# Substitutions in a minibinder against NADH dehydrogenase subunit E

The surface this binder covers is a largely helical patch on NADH dehydrogenase subunit E from Roseobacteraceae, where acidic side chains and glutamines lie among hydrophobic ones. The binder is a helical miniprotein of 93 residues. All structures and binding outcomes here are a computer model's predictions, not measurements.

Target, possibly a single domain of the protein: MKRMMAAASAGLVLTLGACIAPPEGVNPEDVQEYKLAAASIGCEMATEADFQPVELQAGLTREQSTGITSYLLSKGEAERLPGGGVKLTTGACS

Starting binder: NAANLSPEEQREREERVAEAARARLARQVPDPEEYREMIESFVPVLYPRHRAAGLSEDESAEIIFEAILAGVRLRERKRARRDRDRDRDRDRQ

Co-folded model of the target and the binder:
């Protein structure tokens, strides 16, 4: 009988339903939280400053936020803005 | 068209909203300084958009505070889960 400390495995299988994988170190809840945070500020992150409340609310690093943004763009769940930012187009943002 | 304020006037209004949010949050969490950056990040993003949507400063301040509070709760839950898992993994008595 072993202590269950070894049960802290990251045994959560990442999503398999898309042809594009989520970024490393990001689980499905992080993506969901990113989407909720983006919706709370109106779905548009036009400047780098606009990502900050999303990241702080969802507990994401800049690298994770950037990866989630790229992931959502590749899935068609976000689109580029003319000025270089992004707008989510899914869920509460559709 | 929220372009009627000078940048300084907009920043002053944003500062008032942020200060009000900080004061309100201080009554609800033990260490409000941990969330100063979060509070300061929400306001310059949301206030101009709320003005563009026709909301008053007071209406915007309420919505922003609710968003900040929800964000604090999410971050606290994620942090607590991570700290508990880390303590268990490190076998710290």
């Amino acid at each position: 009988m072993k202590r269950m400390m070894a049960a802290a495995s990251a045994g959560l299988v990442l999503t398999l339903g898309a042809c594009i994988a989520p970024p490393e170190g990001v689980n499905p809840e992080d993506v969901q939280e990113y989407k909720l945070a983006a919706a709370s500020i109106g779905c548009e992150m036009a400047t780098e400053a606009d990502f900050q409340p999303v990241e702080l609310q969802a507990g994401l690093t800049r690298e994770q936020s950037t990866g989630i943004t790229s992931y959502l763009l590749s899935k068609g769940e976000a689109e580029r803005l003319p000025g270089g930012g992004v707008k989510l187009t899914t869920g509460a943002c559709s | 068209n929220a372009a009627n304020l000078s940048p300084e006037e907009q920043r002053e209004r944003e500062e008032r909203v942020a200060e009000a949010a900080r004061a309100r949050l201080a009554r609800q969490v033990p260490d409000p300084e941990e969330y100063r950056e979060m509070i300061e990040s929400f306001v310059p993003v949301l206030y101009p958009r709320h003005r563009a949507a026709g909301l008053s400063e007071d209406e915007s301040a309420e919505i922003i505070f609710e968003a900040i509070l929800a964000g604090v709760r999410l971050r606290e839950r994620k942090r607590a889960r991570r700290d508990r898992d880390r303590d268990r993994d490190r076998d710290r008595q």

At the start, the binder's helix 2 lies across target Ile41, Asp50, Gln52, Pro53, Leu56 and Gln57, while helix 3 reaches target Asp30. Each design is made from the template, the best binder so far, and compared with it. Substitutions carry forward only when a design becomes the new template.

## S41E

Binder Ser41, in helix 2, rests against target Gln52 and Pro53. What happens when it becomes glutamate?

The design is predicted to bind far worse, and the model cannot place it reliably on the target. A long, charged side chain probably fits poorly where a small one sat so close to the surface.

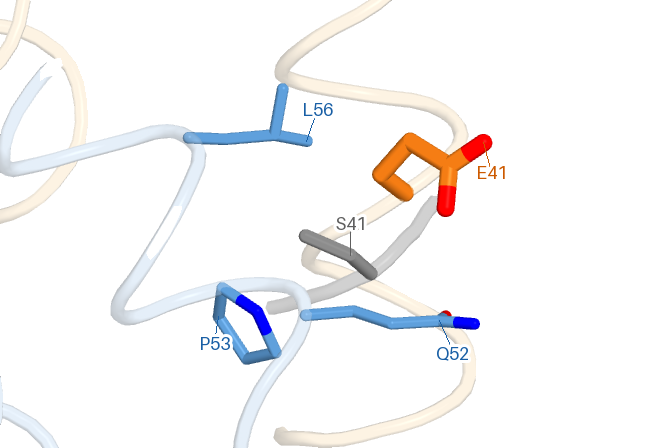
S41E beside target Gln52, Pro53 and Leu56, with the old side chain gray, the new one orange and target residues blue. Only one of the repeated predictions is pictured each time, with dashes for its possible hydrogen bonds; the text goes by what most predictions agree on, which may be fewer bonds.

## V45T/K78Y

Binder Val45 in helix 2 touches target Asp50 and Pro53, and Lys78 in helix 3 forms a salt bridge with target Asp30. How do threonine and tyrosine fare in their places?

Together they bring a large predicted loss, leaving no dependable model of the complex. Tyrosine cannot supply the salt bridge's positive charge, a plausible cause, though this design does not separate the substitutions.

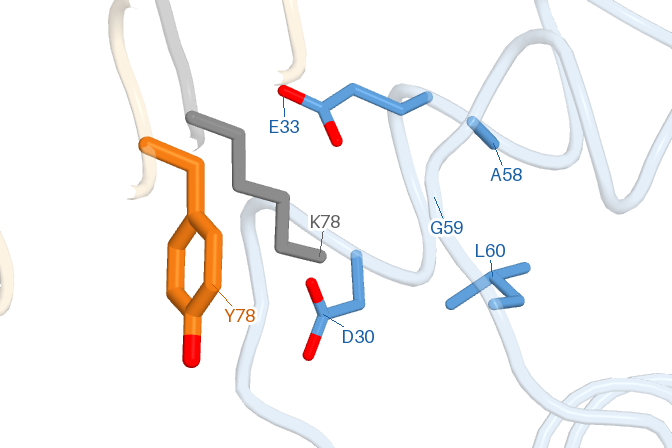
K78Y laid onto the template's pose, near target Asp30, Glu33 and Gly59.

## L74D

Leu74, in the binder's helix 3, only grazes target Gln57. What does aspartate do here?

It makes a poorer predicted binder. Asp74 sits close to target Glu33, and repulsion between the acids may outweigh a new hydrogen bond from binder Arg75 to the backbone of target Leu56.

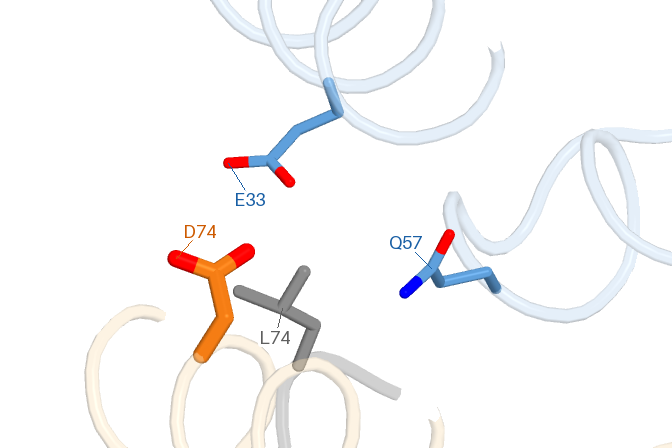
L74D with target Glu33 and Gln57.

## R81H

Farther along helix 3, binder Arg81 just reaches target Glu29. How does histidine compare?

This design is predicted to bind worse. His81 makes no lasting contact. Being shorter and mostly uncharged, it is probably less attracted to this acidic part of the target.

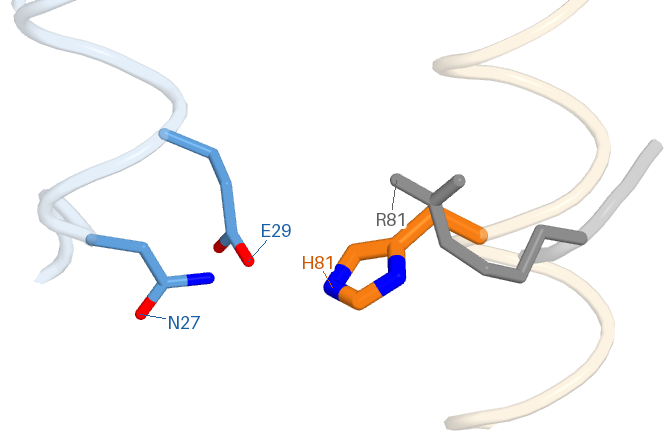
R81H with target Asn27 and Glu29.

## P44R

Binder Pro44 lies in helix 2 and has no stable contact with the target. What follows from replacing it with arginine?

The result is a large predicted gain, and this design becomes the template. Arg44 hydrogen-bonds to target Gln52. In helix 3, binder Leu74 now packs against target Glu33 and Ala37, and binder Arg81 forms a salt bridge with that same glutamate. The new hydrogen bond may help, and removing a proline from a helix may also let the whole binder seat better.

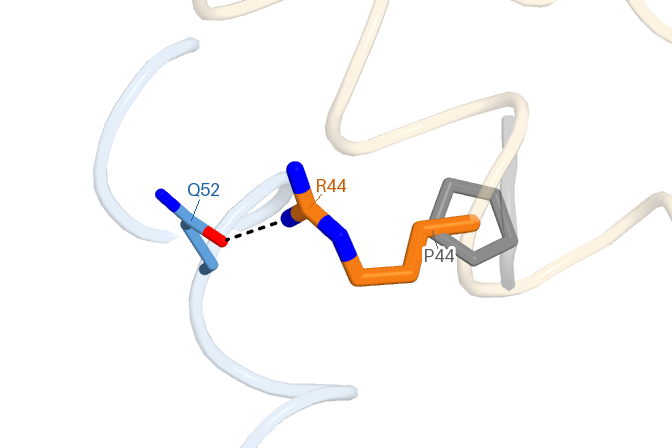
P44R with target Gln52.

## S41A

Binder Ser41 still lies against target Gln52 and Pro53. What is the effect of removing its hydroxyl?

Alanine is predicted to be tolerated, with binding about level, and the template keeps serine. Ala41 touches the same target residues, suggesting that small size matters more here than the hydroxyl.

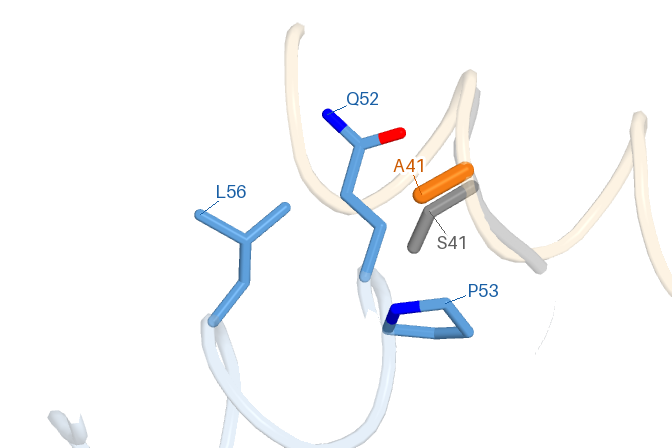
S41A with target Gln52, Pro53 and Leu56, the old binder laid onto the new pose.

## S41I/L74H

Binder Ser41 meets target Gln52 and Pro53, while binder Leu74 nestles among target Glu33, Leu36, Ala37 and Gln57. What if they become isoleucine and histidine?

The pair is predicted to bind much worse. Ile41 adds contact with target Leu56, but His74 retains only target Leu36. Binder Glu37 leaves target Leu56, and binder Lys78 loses its salt bridge to target Glu33. Crowding in helix 2, poorer hydrophobic packing in helix 3, or both could be responsible.

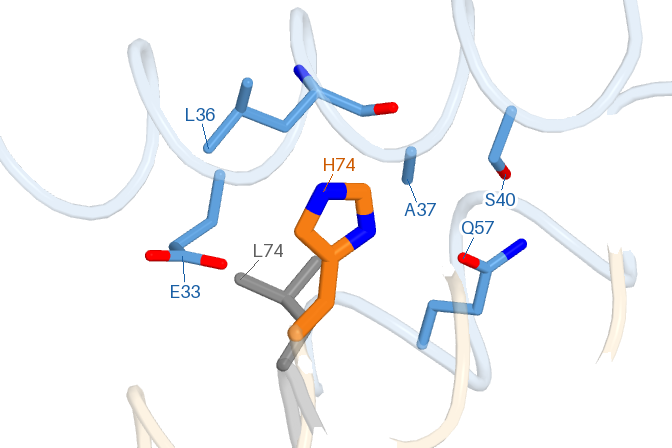
L74H with target Glu33, Leu36, Ala37, Ser40 and Gln57.

## E12A/V45T

Binder Glu12, in helix 1, makes no regular target contact, whereas binder Val45 lies on target Asp50 and Pro53. What do alanine and threonine change?

Predicted binding is about the same, so neither is kept. Ala12 stays off the target. Thr45 touches target Ile41 and hydrogen-bonds to target Asp50, and binder Arg75 meets target Gln57. Threonine, shaped like valine, seems to trade packing on target Pro53 for a polar contact. This points to K78Y in the earlier V45T/K78Y loss, although the template then was different.

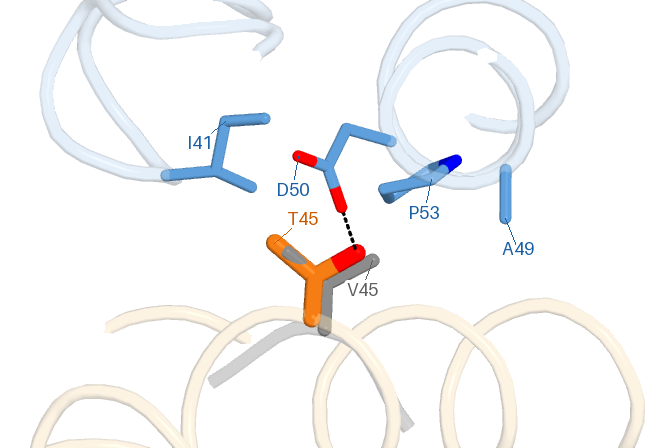
V45T with target Ile41, Ala49, Asp50 and Pro53.

## E37Q

In helix 2, binder Glu37 hydrogen-bonds to target Gln52 and leans on target Leu56. How does its neutral counterpart, glutamine, perform?

It gives a poorer predicted binder. Gln37 keeps the leucine contact but loses the hydrogen bond, perhaps because an amide is a weaker acceptor than a carboxylate.

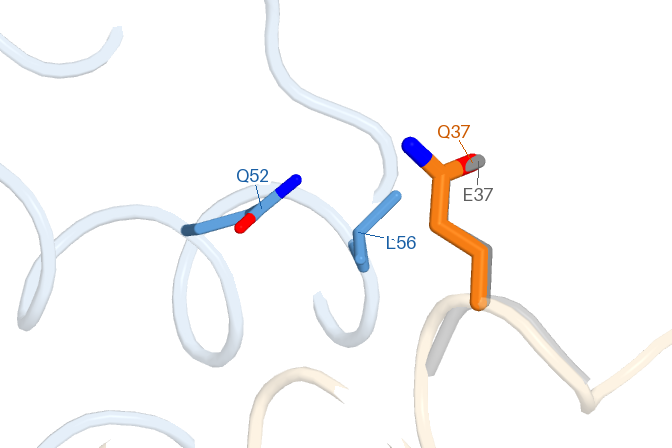
E37Q with target Gln52 and Leu56.

## F42E

The ring of binder Phe42, in helix 2, contacts target Ile41, Pro53 and Gln57. What comes of exchanging it for glutamate?

The exchange is predicted to be tolerated, with no clear difference, and the template stands. Glu42 lies against target Gln57 and hydrogen-bonds to it, which may compensate for the lost ring contacts.

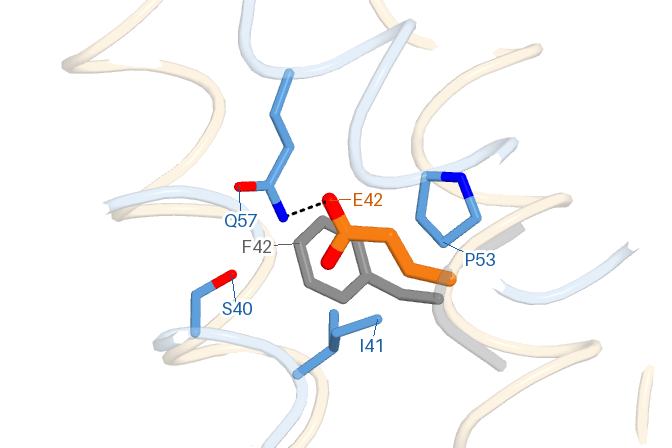
F42E with target Ser40, Ile41, Pro53 and Gln57.

## F42D/I63N

Here binder Phe42, against target Ile41, Pro53 and Gln57, becomes aspartate, and binder Ile63, in helix 3 without a steady target partner, becomes asparagine. How does the pair fare?

It is predicted to bind better, and both substitutions join P44R in the template. Asp42 hydrogen-bonds to target Gln57, while Asn63 stays out of the interface. Binder Ala67 now touches target Ser40 and makes a backbone hydrogen bond to target Gln57, which binder Arg75 also contacts. Binder Ser41 gives up target Pro53, and binder Lys78 gives up target Ala58. A short polar residue replacing the ring may let helix 3 settle around the glutamine, but neither substitution can be credited alone.

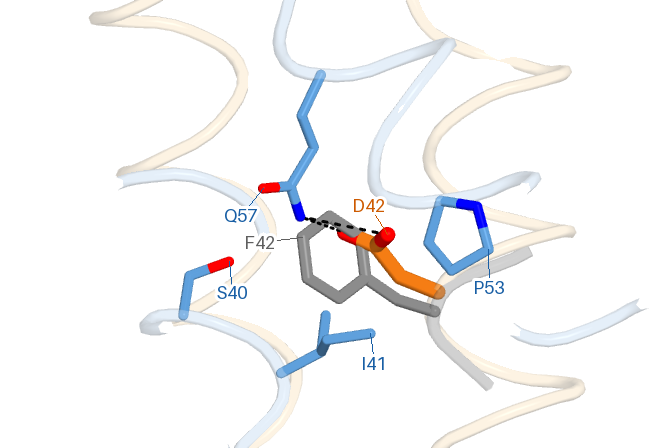
F42D with target Ser40, Ile41, Pro53 and Gln57.

## E37W

In this template, binder Glu37 rests on target Leu56. What does tryptophan do next to that leucine?

It is predicted to be severely damaging, and no convincing bound arrangement emerges. The rigid ring may be too bulky for the site, though there are no modelled contacts to confirm this.

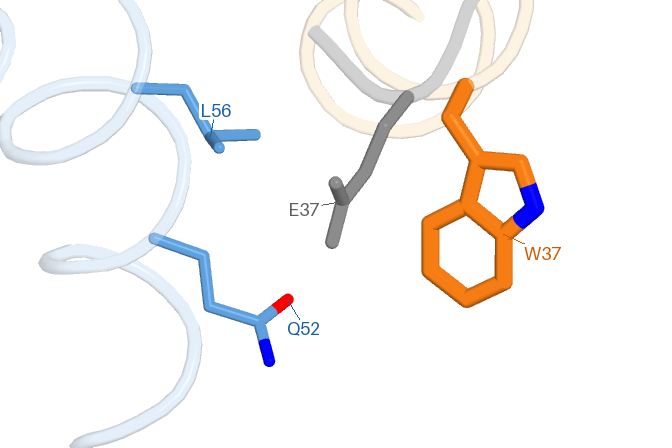
E37W with target Gln52 and Leu56.

## R22L/D42L

Binder Arg22, in helix 1, has no persistent target contact, and binder Asp42 hydrogen-bonds to target Gln57. What if both become leucine?

A large predicted loss follows. Leu22 remains off the target, and Leu42 contacts target Pro53 and Leu56 in place of the hydrogen bond. Binder Arg81 gains a salt bridge to target Glu29, but binder Arg49 loses its bond to the backbone of target Glu44, and binder Arg75 and Lys78 lose packing on target Gln57 and Glu33, respectively. Leucine may replace neither an acid's hydrogen bond nor a phenyl ring's packing, although R22L could also contribute.

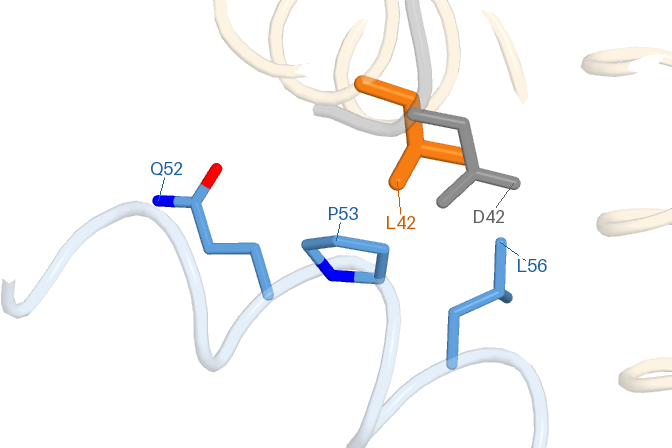
D42L with target Gln52, Pro53 and Leu56, the old binder laid onto the new pose.

## E57D

The binder's Glu57, in helix 3, has no regular partner on the target. Does shortening it to aspartate matter?

The design is predicted to bind worse. Asp57 also lacks a target partner. Binder Ala67 loses its backbone hydrogen bond to target Gln57, while binder Arg75 gains a bond to the backbone of target Leu56. Local contacts do not explain the result, but aspartate's lower helix propensity might.

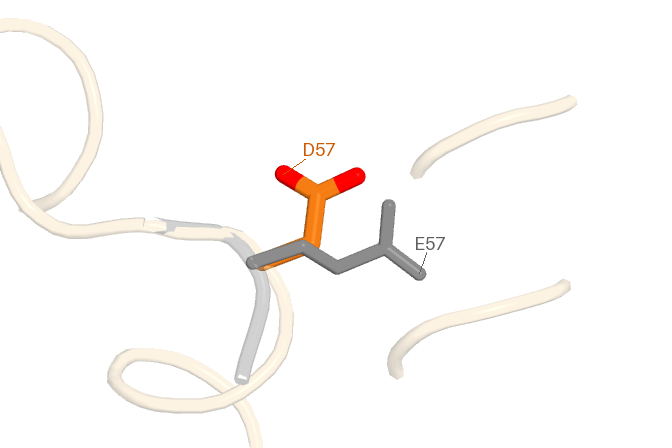
E57D, with no target residue near enough to be drawn.

## R81D

Binder Arg81 now lies against target Glu29 and forms a salt bridge with target Glu33. What is the effect of aspartate here?

It yields a far poorer predicted binder. Asp81 holds no contact, and binder Lys78 loses packing on target Glu33 and Gly59. Binder Arg75 and Lys78 gain hydrogen bonds to the target backbone, apparently too little to offset the charge reversal. Together with R81H, this suggests a need for positive charge.

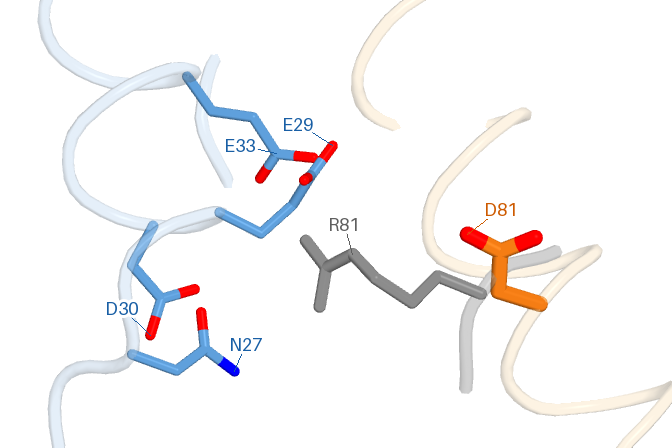
R81D with target Asn27, Glu29, Asp30 and Glu33.

## D42F/L74K

Binder Asp42 hydrogen-bonds to target Gln57, and binder Leu74 sits among target Glu33, Leu36, Ala37 and Gln57. What happens with phenylalanine at the first position and lysine at the second?

Predicted binding is much worse, and the binder shifts on the target. Phe42 touches target Pro53, Leu56 and Gln57. Lys74 forms a salt bridge with target Glu33 and bonds to the backbone of target Gln57, but leaves target Leu36 and Ala37. Binder Ser41 and Arg75 gain hydrogen bonds, while binder Glu37, Met38 and Val45 each lose packing. The new polar contacts seem to come at the cost of overall fit, and either substitution may contribute.

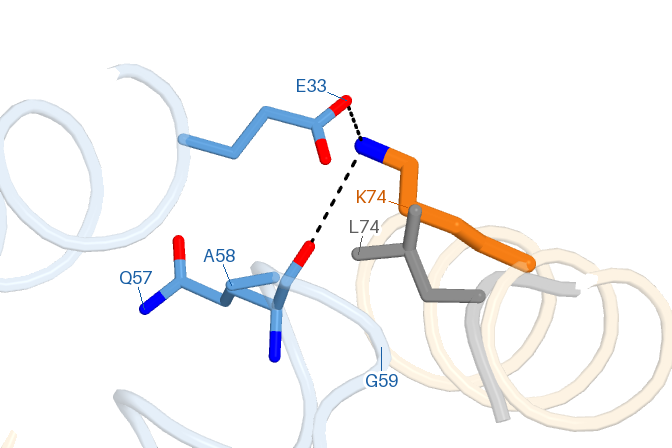
L74K with target Glu33, Gln57, Ala58 and Gly59, the old binder laid onto the new pose.

## R44F/R77K

Binder Arg44 now only brushes target Gln52, and binder Arg77 in helix 3 lightly touches target Leu36. How do phenylalanine and lysine compare?

They amount to a predicted loss. Phe44 rests on target Ala49, and Lys77 has no lasting contact. Target Gln57 loses both its hydrogen bond with binder Ala67 and its packing with binder Leu74. Either arginine may help position the binder despite little direct contact.

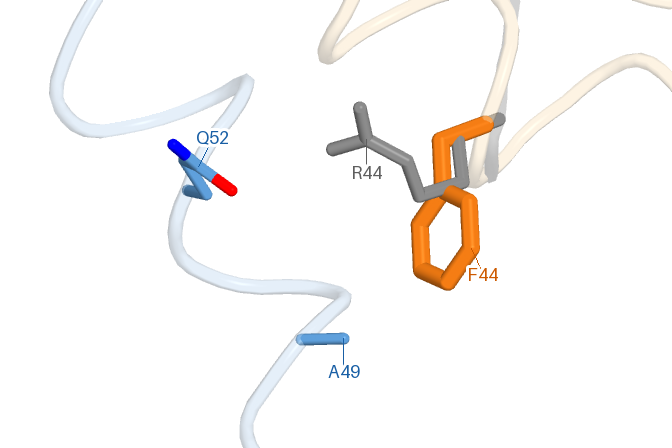
R44F with target Ala49 and Gln52.

## V45E/G71Y

Binder Val45 sits on target Asp50 and Pro53, while binder Gly71 in helix 3 skims target Gln57. What results from glutamate and tyrosine at these sites?

The combination is predicted to be highly damaging, and the model finds no trustworthy placement. Glu45 might be repelled by target Asp50, and Tyr71 might crowd target Gln57, but their effects cannot be separated.

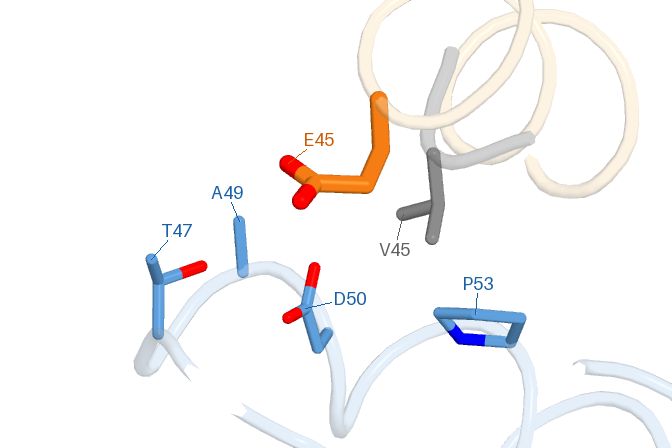
V45E laid onto the template's pose, near target Thr47, Ala49, Asp50 and Pro53.

## The design carrying F42D/P44R/I63N

The best design overall combines P44R with F42D/I63N and is predicted to bind far better than the start, with a confidently modelled interface.

Final binder: NAANLSPEEQREREERVAEAARARLARQVPDPEEYREMIESDVRVLYPRHRAAGLSEDESAENIFEAILAGVRLRERKRARRDRDRDRDRDRQ

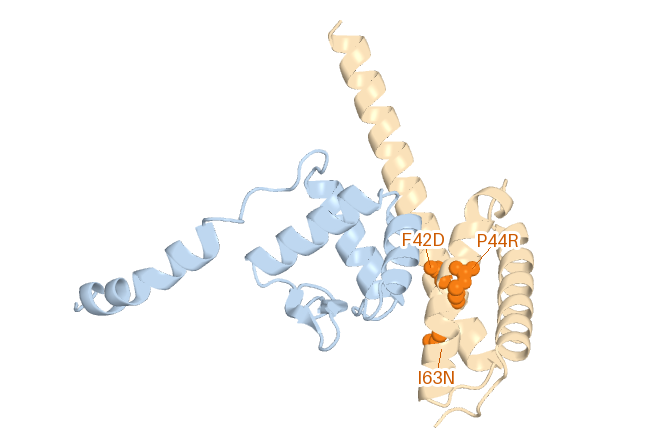
The final complex, with the target pale blue, the binder pale orange and the side chains changed by F42D/P44R/I63N as orange spheres.

## What this target wants from a binder

Along the binder's helix 2, the predictions favor glutamate at 37 beside target Leu56, serine or alanine at 41 beside target Gln52, and valine or threonine at 45 beside target Asp50. Arginine is strongly preferred to proline at 44. Position 42 accepts phenylalanine or an acid that hydrogen-bonds to target Gln57, with aspartate doing best in the company of I63N. Binder Met38, Leu46 and Arg49 are never varied but also carry the interface: the first two supply hydrophobic packing, and the arginine engages target Asp50 and nearby backbone.

Along helix 3, the predictions favor leucine at 74 against target Leu36 and Ala37, followed by long, positive side chains at 78 and 81 facing target Glu29, Asp30 and Glu33. Binder Ala67 and Arg75 help surround target Gln57.

They argue against acids at binder positions 41, 74 and 81, histidine at 81, and glutamine or tryptophan at 37. Less certainly, because the evidence comes from paired substitutions, they disfavor bulk at 41 and 71, leucine at 42, an acid at 45, histidine or lysine at 74, and loss of charge at 78. Positions outside the interface need care too, since even the conservative E57D is predicted to weaken binding.